# A nanobody against a CHC2-type zinc finger protein

The surface this nanobody covers is mostly helical. It belongs to a zinc finger CHC2-type domain-containing protein and takes in an arginine and tryptophan side by side, several aliphatic residues, and a glycine-rich tail.

Target sequence: MIASNRLRHARFRRTTIDFAAVNRVALPHLEPLCRRWLPGGRRIGAEWVCGNLRGEAGQSCKVNLRTGRWADFAAGQGGGDPVSLAAAVAGIGQAEAARNLARMLDIKVGGGW

Starting nanobody: EVQLVESGGGLVQAGGSLRLFCAASGFPFSKILMAWLRQAPGKRREWVADIDSRGNTMYADSVKDRFTISRDNAKNTVSLQMNSLKPEDTAIYFCARADNRLGTIFPHLEDGYDYWGQGTQVTVSS

Folding the sequences together gives this model.
Amino acid sequence: MIASNRLRHARFRRTTIDFAAVNRVALPHLEPLCRRWLPGGRRIGAEWVCGNLRGEAGQSCKVNLRTGRWADFAAGQGGGDPVSLAAAVAGIGQAEAARNLARMLDIKVGGGW
Amino acid sequence: EVQLVESGGGLVQAGGSLRLFCAASGFPFSKILMAWLRQAPGKRREWVADIDSRGNTMYADSVKDRFTISRDNAKNTVSLQMNSLKPEDTAIYFCARADNRLGTIFPHLEDGYDYWGQGTQVTVSS
């Protein structure tokens, strides 16, 4: 904590993000997130299955709802967590996706899904 | 000439119900995600509920199981049925259109909505 505490103000300006914390909070909500983000898909067992990251129908894009691992086999893309999925779906960097996802999930403290 | 016109607001006692309506025109309504947001005095606008072109709905936790969003594509309207109203539901309610992926993906981002109406006031007395 020494470097983090001494540099708290500077690290705030450099956008220090606890990706593990964001992913841990997001993971239990992944099915409703996939329903919103990938609307042409459906749950098959422990996976959300669709055609691509635009959420069209098909079978070549899969998200494991227990682990957050995902792949779009047709596009040759994949990731290991909900933050990387959000980044890929939204077409933004993982830091920005993590901040937006944390904000989205934080509104659940006074509300939720 | 996109237009969104909200109606149905009013004064109601706690525990009561109201139904809000949004009349939409000037765009292909049936293909667009529509949302209700609200703004209480002195607070930021917050997302309440939305409904996509396929009829899938999402709700803020504070209103889940009390509010129901619906759409009628034949009439180009979005409705918000509000039951079990609480004083903290007091706000101006806005109908909004999501016109990009950011609003569809992150409903709390105001930049994800490109049009909304002038709003309708809902006041819940204790």

All structures and outcomes here are computed predictions, with no experiment behind them. Residues are numbered sequentially along each chain, not by an antibody scheme. Each step mutates the incumbent, the best design so far, and its mutations carry forward only if the variant takes over.

## The binding loops and the helices beneath them

Step 1 makes Y59N and H108S. Binder Y59, in CDR2, has no stable contact, while H108, in CDR3, hydrogen-bonds to the backbone of target N100 and lies against target N100, R103 and M104. In silico, the pair should lower affinity. No reliable pose emerges, but serine may be too small to cover that helix.

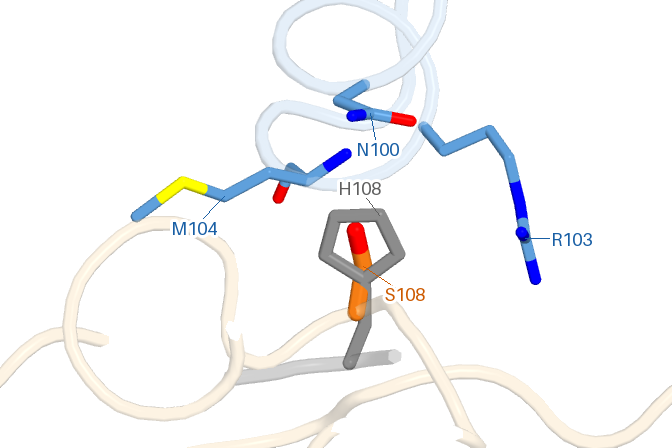
H108S beside target N100, R103 and M104, with the old side chain gray, the new one orange and target residues blue. Throughout, dashed lines are the polar contacts of just the one model drawn; the text goes by what most predictions agree on, which may be fewer bonds.

Step 2 combines D50N and L109W. Binder D50 forms a salt bridge with target R36, and L109 rests on target N100. Against the incumbent, the prediction is far worse. The variant cannot be placed with confidence; the lost negative charge or the bulky indole could be responsible.

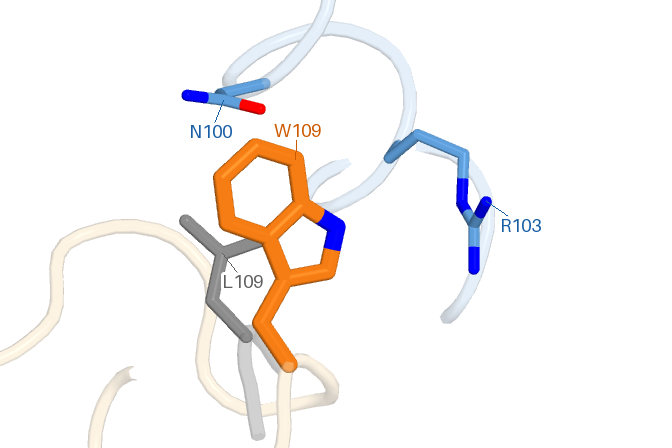
L109W near target N100 and R103, overlaid on the earlier pose.

Step 3 pairs Y59V, at a position without a stable contact, with R101V, replacing an arginine that hydrogen-bonds to the backbone of target V89. Relative to the incumbent, this seems to disfavor complex formation in the model. The geometry is uncertain, though a valine side chain cannot donate hydrogen bonds as arginine can.

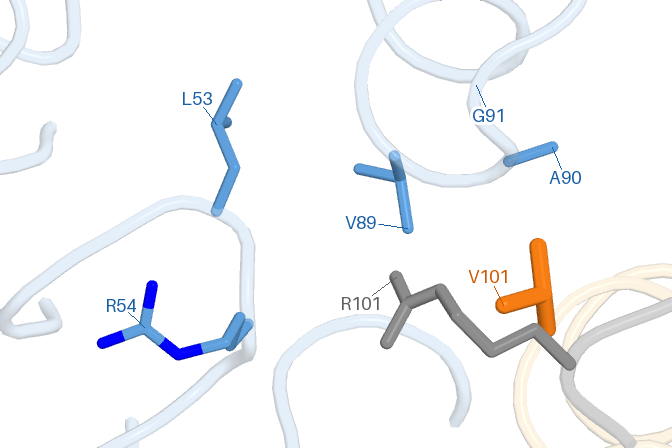
R101V with target L53, R54, V89, A90 and G91.

Step 4 changes the same two residues through Y59I and R101Y. In silico, affinity should fall sharply. With no trustworthy pose, loss of the bond to target V89 is only a plausible cause.

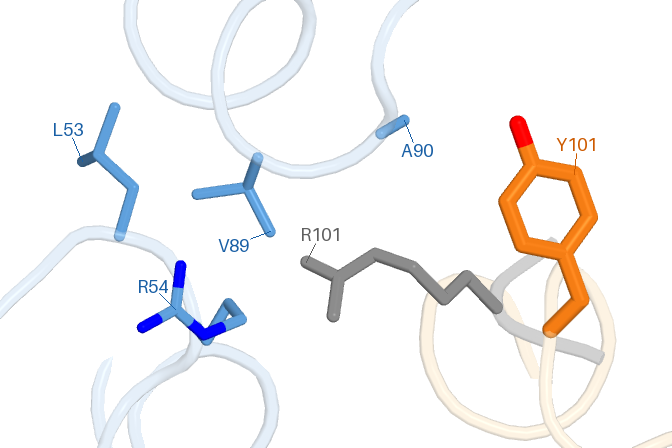
R101Y near target L53, R54, V89 and A90, overlaid on the earlier pose.

Step 5 introduces N56L and F106M. Binder N56 only grazes target P39, whereas F106 presses against target N100 and L101. The computed result is far worse than the incumbent. No dependable complex is found, perhaps because flexible methionine replaces a flat, rigid ring poorly.

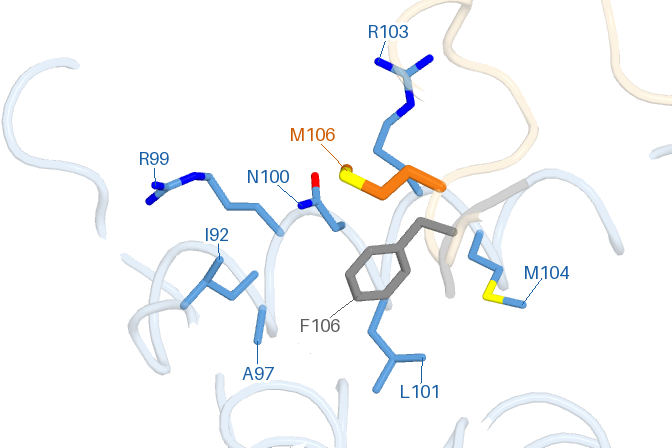
F106M among target I92, A97, R99, N100, L101, R103 and M104, overlaid on the earlier pose.

## Around target R36 and W37

Step 6 makes M58V and G103E. Binder M58 touches target R36 and W113, and the backbone of binder G103 hydrogen-bonds to that same arginine. The pair is predicted to strongly disfavor complex formation. The pose is unresolved, but valine may lack reach, and the loop may need glycine's backbone freedom.

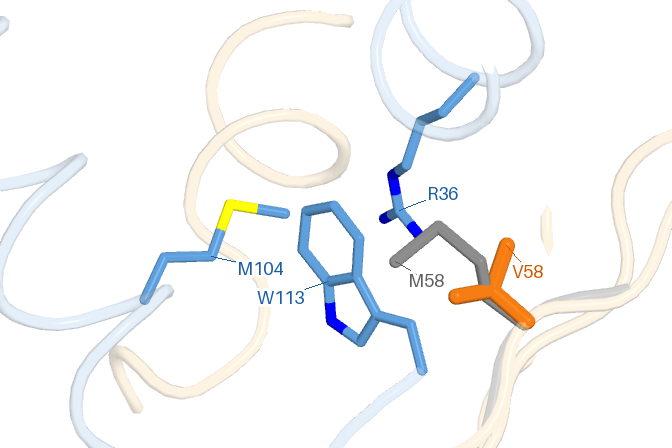
M58V with target R36, M104 and W113, overlaid on the earlier pose.

Step 7 joins L33Y to H108L. Binder L33, in CDR1, just brushes target R36, while H108 covers target N100, R103 and M104. Modelled affinity drops steeply. There is no reliable structure, although leucine lacks both the ring and the polar nitrogens of histidine, which may matter here.

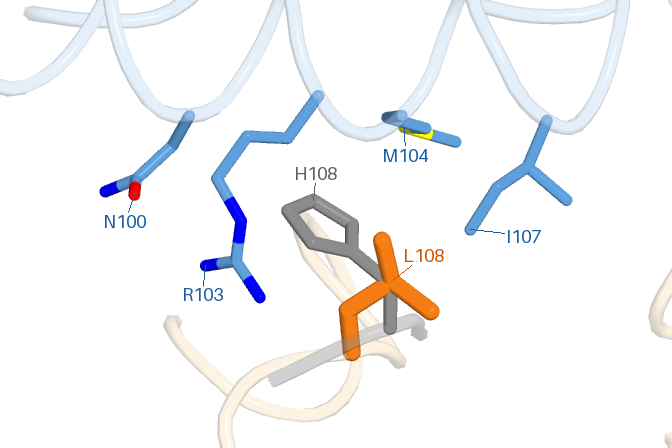
H108L beside target N100, R103, M104 and I107.

Step 8 tries G103K and I105L. Binder G103 bonds to target R36; I105 makes a backbone hydrogen bond to target W37 and nestles among target W37, V89 and A90. The prediction comes out far below the incumbent. Placement is uncertain, and either losing glycine or shifting the side-chain branch could disturb the loop.

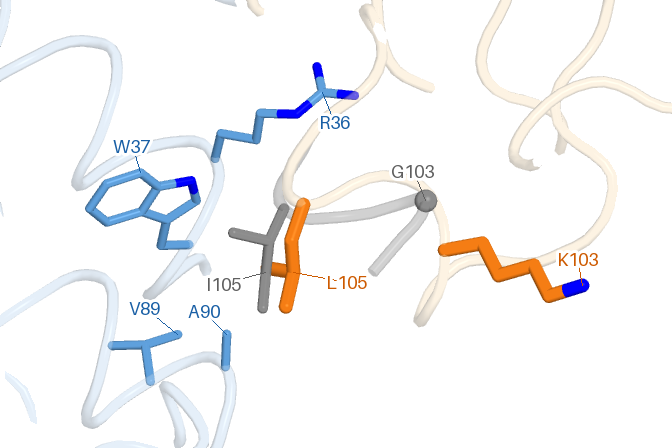
I105L and G103K with target R36, W37, V89 and A90.

Step 9 combines R101Y and I105W, replacing two binder residues that both contact target V89. In the model, this seems to disfavor complex formation. No convincing pose results, and tryptophan may be too large for the space isoleucine fills.

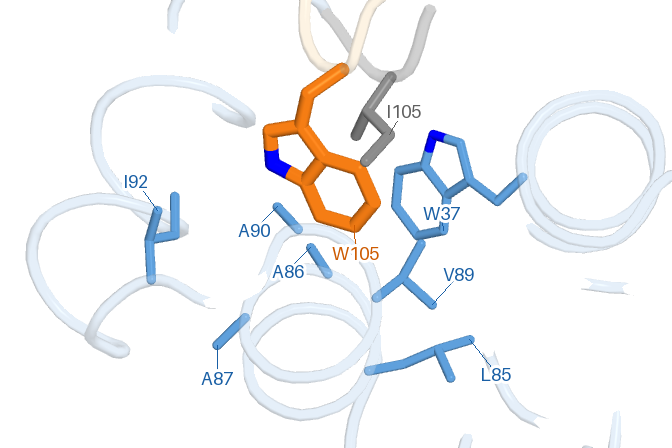
I105W among target W37, L85, A86, A87, V89, A90 and I92, overlaid on the earlier pose.

Step 10 makes I105V and F106I, changing neighbors that together span target W37, V89, A90, N100 and L101. In silico, they should greatly lower affinity. The new contacts cannot be read reliably; losing the aromatic ring is one possible cause, as in step 5.

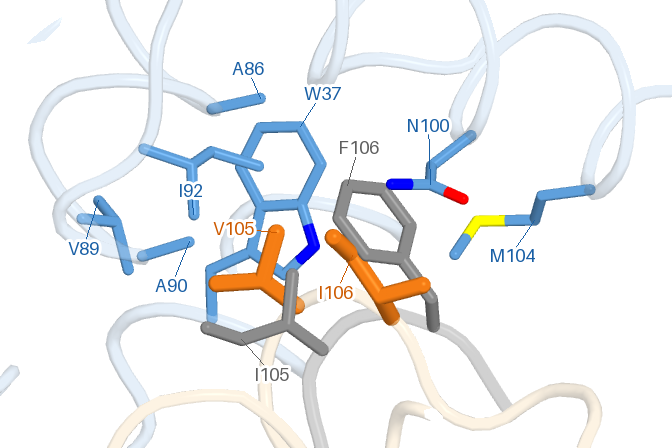
I105V and F106I with target W37, A86, V89, A90, I92, N100 and M104.

Step 11 introduces T104V and G112A. Binder T104 hydrogen-bonds through its backbone to target R36, and binder G112 has no lasting contact. The prediction is about level with the incumbent, which stays. V104 keeps the bond and leans on target R36, A112 remains unengaged, and binder R101 gains contacts with target R54 and the W37 backbone. A backbone bond probably tolerates this similarly shaped side chain.

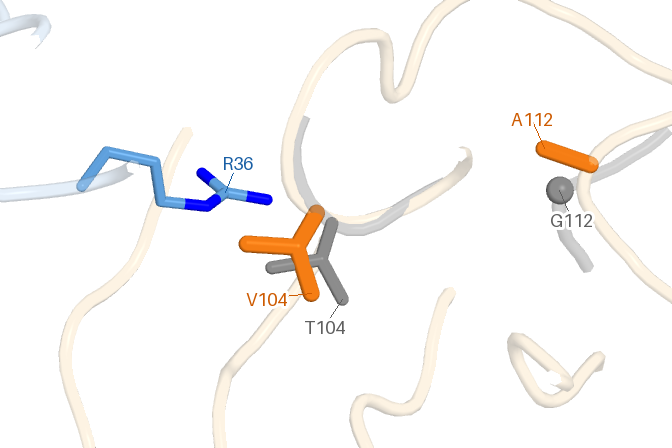
T104V and G112A with target R36.

Step 12 repeats T104V alongside R54D, replacing a binder arginine that rests on target P39. Predicted complex formation seems essentially unaffected, so the starting design remains the incumbent. D54 loses the contact, V104 keeps its backbone bond, and binder R101 gains the same contacts as in step 11. The packing on P39 appears dispensable in this setting.

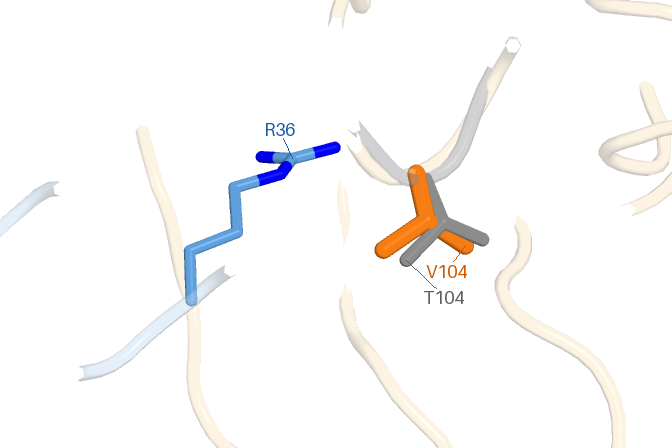
T104V beside target R36.

## Along CDR3 and its neighboring loops

Step 13 makes H108F and L109F, where both original residues touch target N100 and the histidine also bonds to its backbone. The computed outcome is worse than the incumbent. The pose is in doubt, but a phenylalanine ring offers no hydrogen-bond donor at 108 and might crowd position 109.

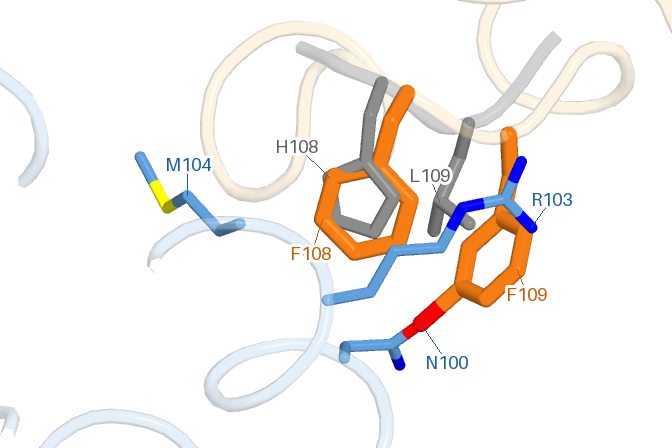
H108F and L109F with target N100, R103 and M104.

Step 14 pairs T104V with I105V. The original residues make backbone bonds to target R36 and W37, respectively, and I105 sits among target W37, V89 and A90. The pair is predicted to favor complex formation, and this variant becomes the incumbent. Those contacts all persist, while binder F106 reaches target A97 and binder D61 meets target G110. Since T104V changes little in steps 11 and 12, the smaller residue at 105 may let the loop settle better. That also casts suspicion on F106I in step 10.

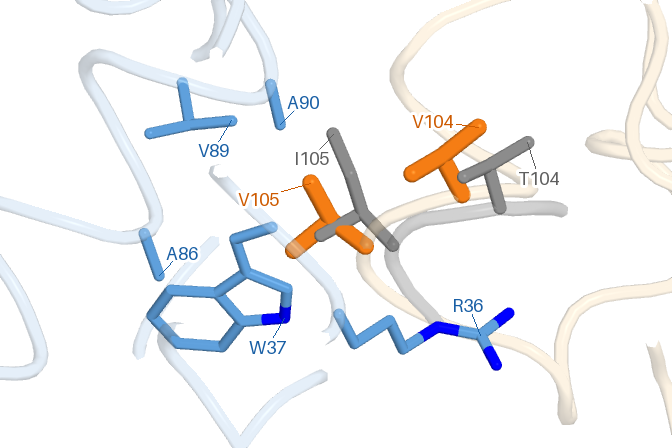
I105V and T104V with target R36, W37, A86, V89 and A90.

Step 15 adds R54D and L102R. Binder R54 lies on target P39, and L102 skims target I92. In silico, affinity should fall greatly. R102 forms a salt bridge with target E96, but D54 hardly reaches P39, binder R101 stops packing against target V89, and binder Y59 loses a backbone bond to target K108. The new ion pair apparently cannot offset these losses.

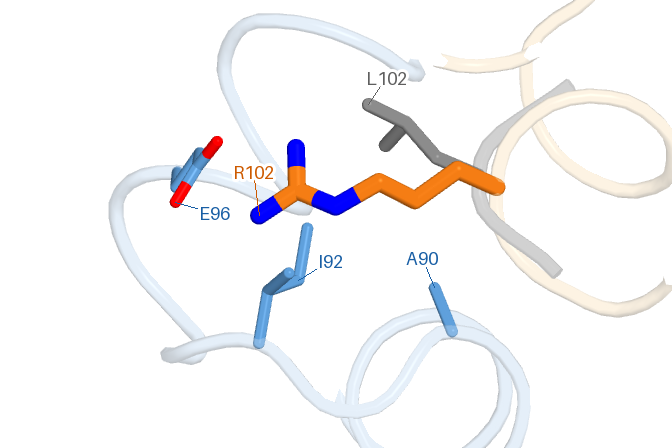
L102R near target A90, I92 and E96.

Step 16 tries D52V and V105L. Binder D52 has no consistent target contact, while V105 sits against target W37, V89 and A90. The prediction is far worse than the incumbent. No secure pose is available, but the echo of step 8 suggests leucine fits poorly, though neither step isolates it.

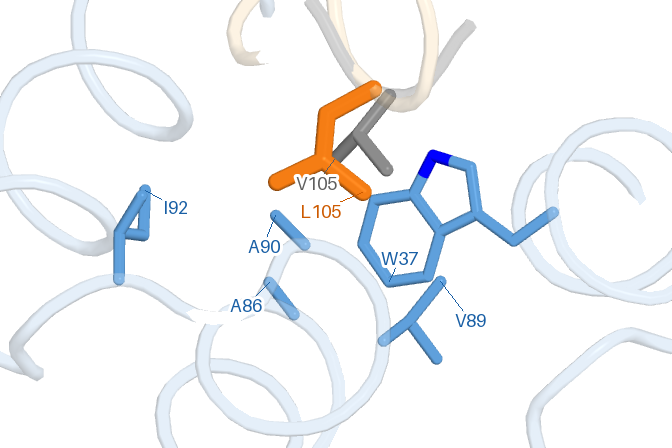
V105L among target W37, A86, V89, A90 and I92.

Step 17 combines L33Y and H108W. Binder L33 scarcely meets target R36; H108 bonds to the target N100 backbone and, in this incumbent, covers target N100, R103, M104 and I107. The pair is predicted to strongly favor complex formation, and the variant takes over. Y33 hydrogen-bonds to the backbone of target R36 and rests on target P39. W108 covers the same four residues and hydrogen-bonds to N100.

Contacts shift elsewhere too. Binder M58 reaches target M104, and binder Y59 and K64 bond to the backbones of target G112 and G110, respectively. Binder W47 and Y59 release target K108, and binder D61 leaves target G110. Tryptophan plausibly suits the helix by offering a broad ring together with a hydrogen-bond donor, unlike serine, leucine or phenylalanine. Neither mutation can take sole credit, and step 7 shows that L33Y does not guarantee a gain.

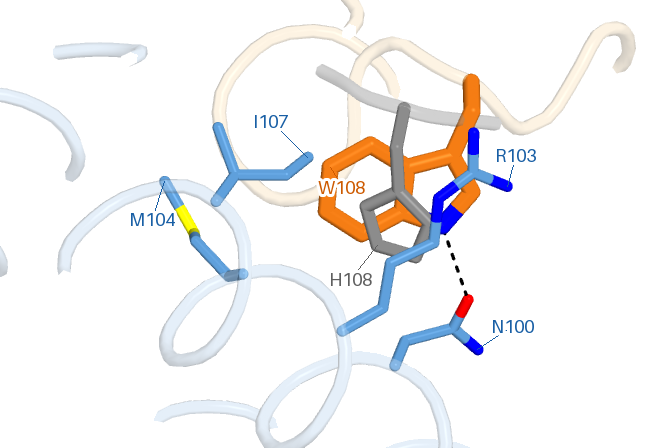
H108W against target N100, R103, M104 and I107.

## The whole interface

The best design carries L33Y, T104V, I105V and H108W. It is predicted to be far better than the start, with a confidently modelled interface.

Final sequence: EVQLVESGGGLVQAGGSLRLFCAASGFPFSKIYMAWLRQAPGKRREWVADIDSRGNTMYADSVKDRFTISRDNAKNTVSLQMNSLKPEDTAIYFCARADNRLGVVFPWLEDGYDYWGQGTQVTVSS

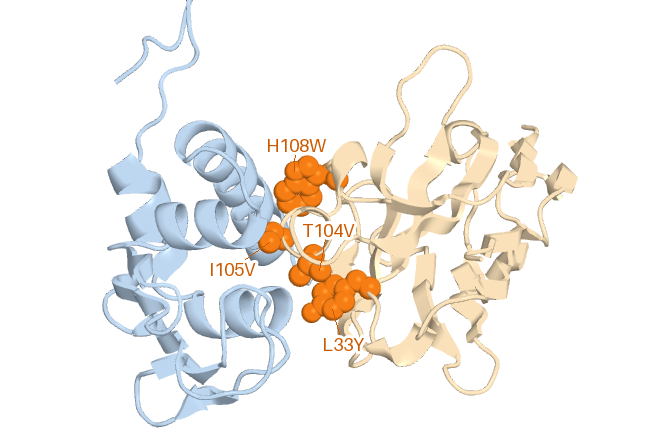
The final complex, with the target pale blue, the binder pale orange and the mutated side chains as orange spheres.

The predictions favor a hydrophobic CDR3 with closely fitted side chains. Compact valines at binder 104 and 105 meet target W37, with V105 also covering target V89 and A90. Phenylalanine at 106 spreads over target I92, A97, N100, L101 and M104, and tryptophan at 108 adds both packing and a hydrogen bond. Around target R36, the favored arrangement has tyrosine at binder 33, aspartate at 50 and methionine at 58, while arginine at binder 101 bonds to the backbone of target A88 and V89.

The predictions disfavor variants that put leucine or tryptophan at binder 105, remove the ring at 106, charge position 103, neutralize D50, replace R101 or place an aromatic residue at 109. Because every mutation is tested with a partner, these cautions remain inferences about the individual positions.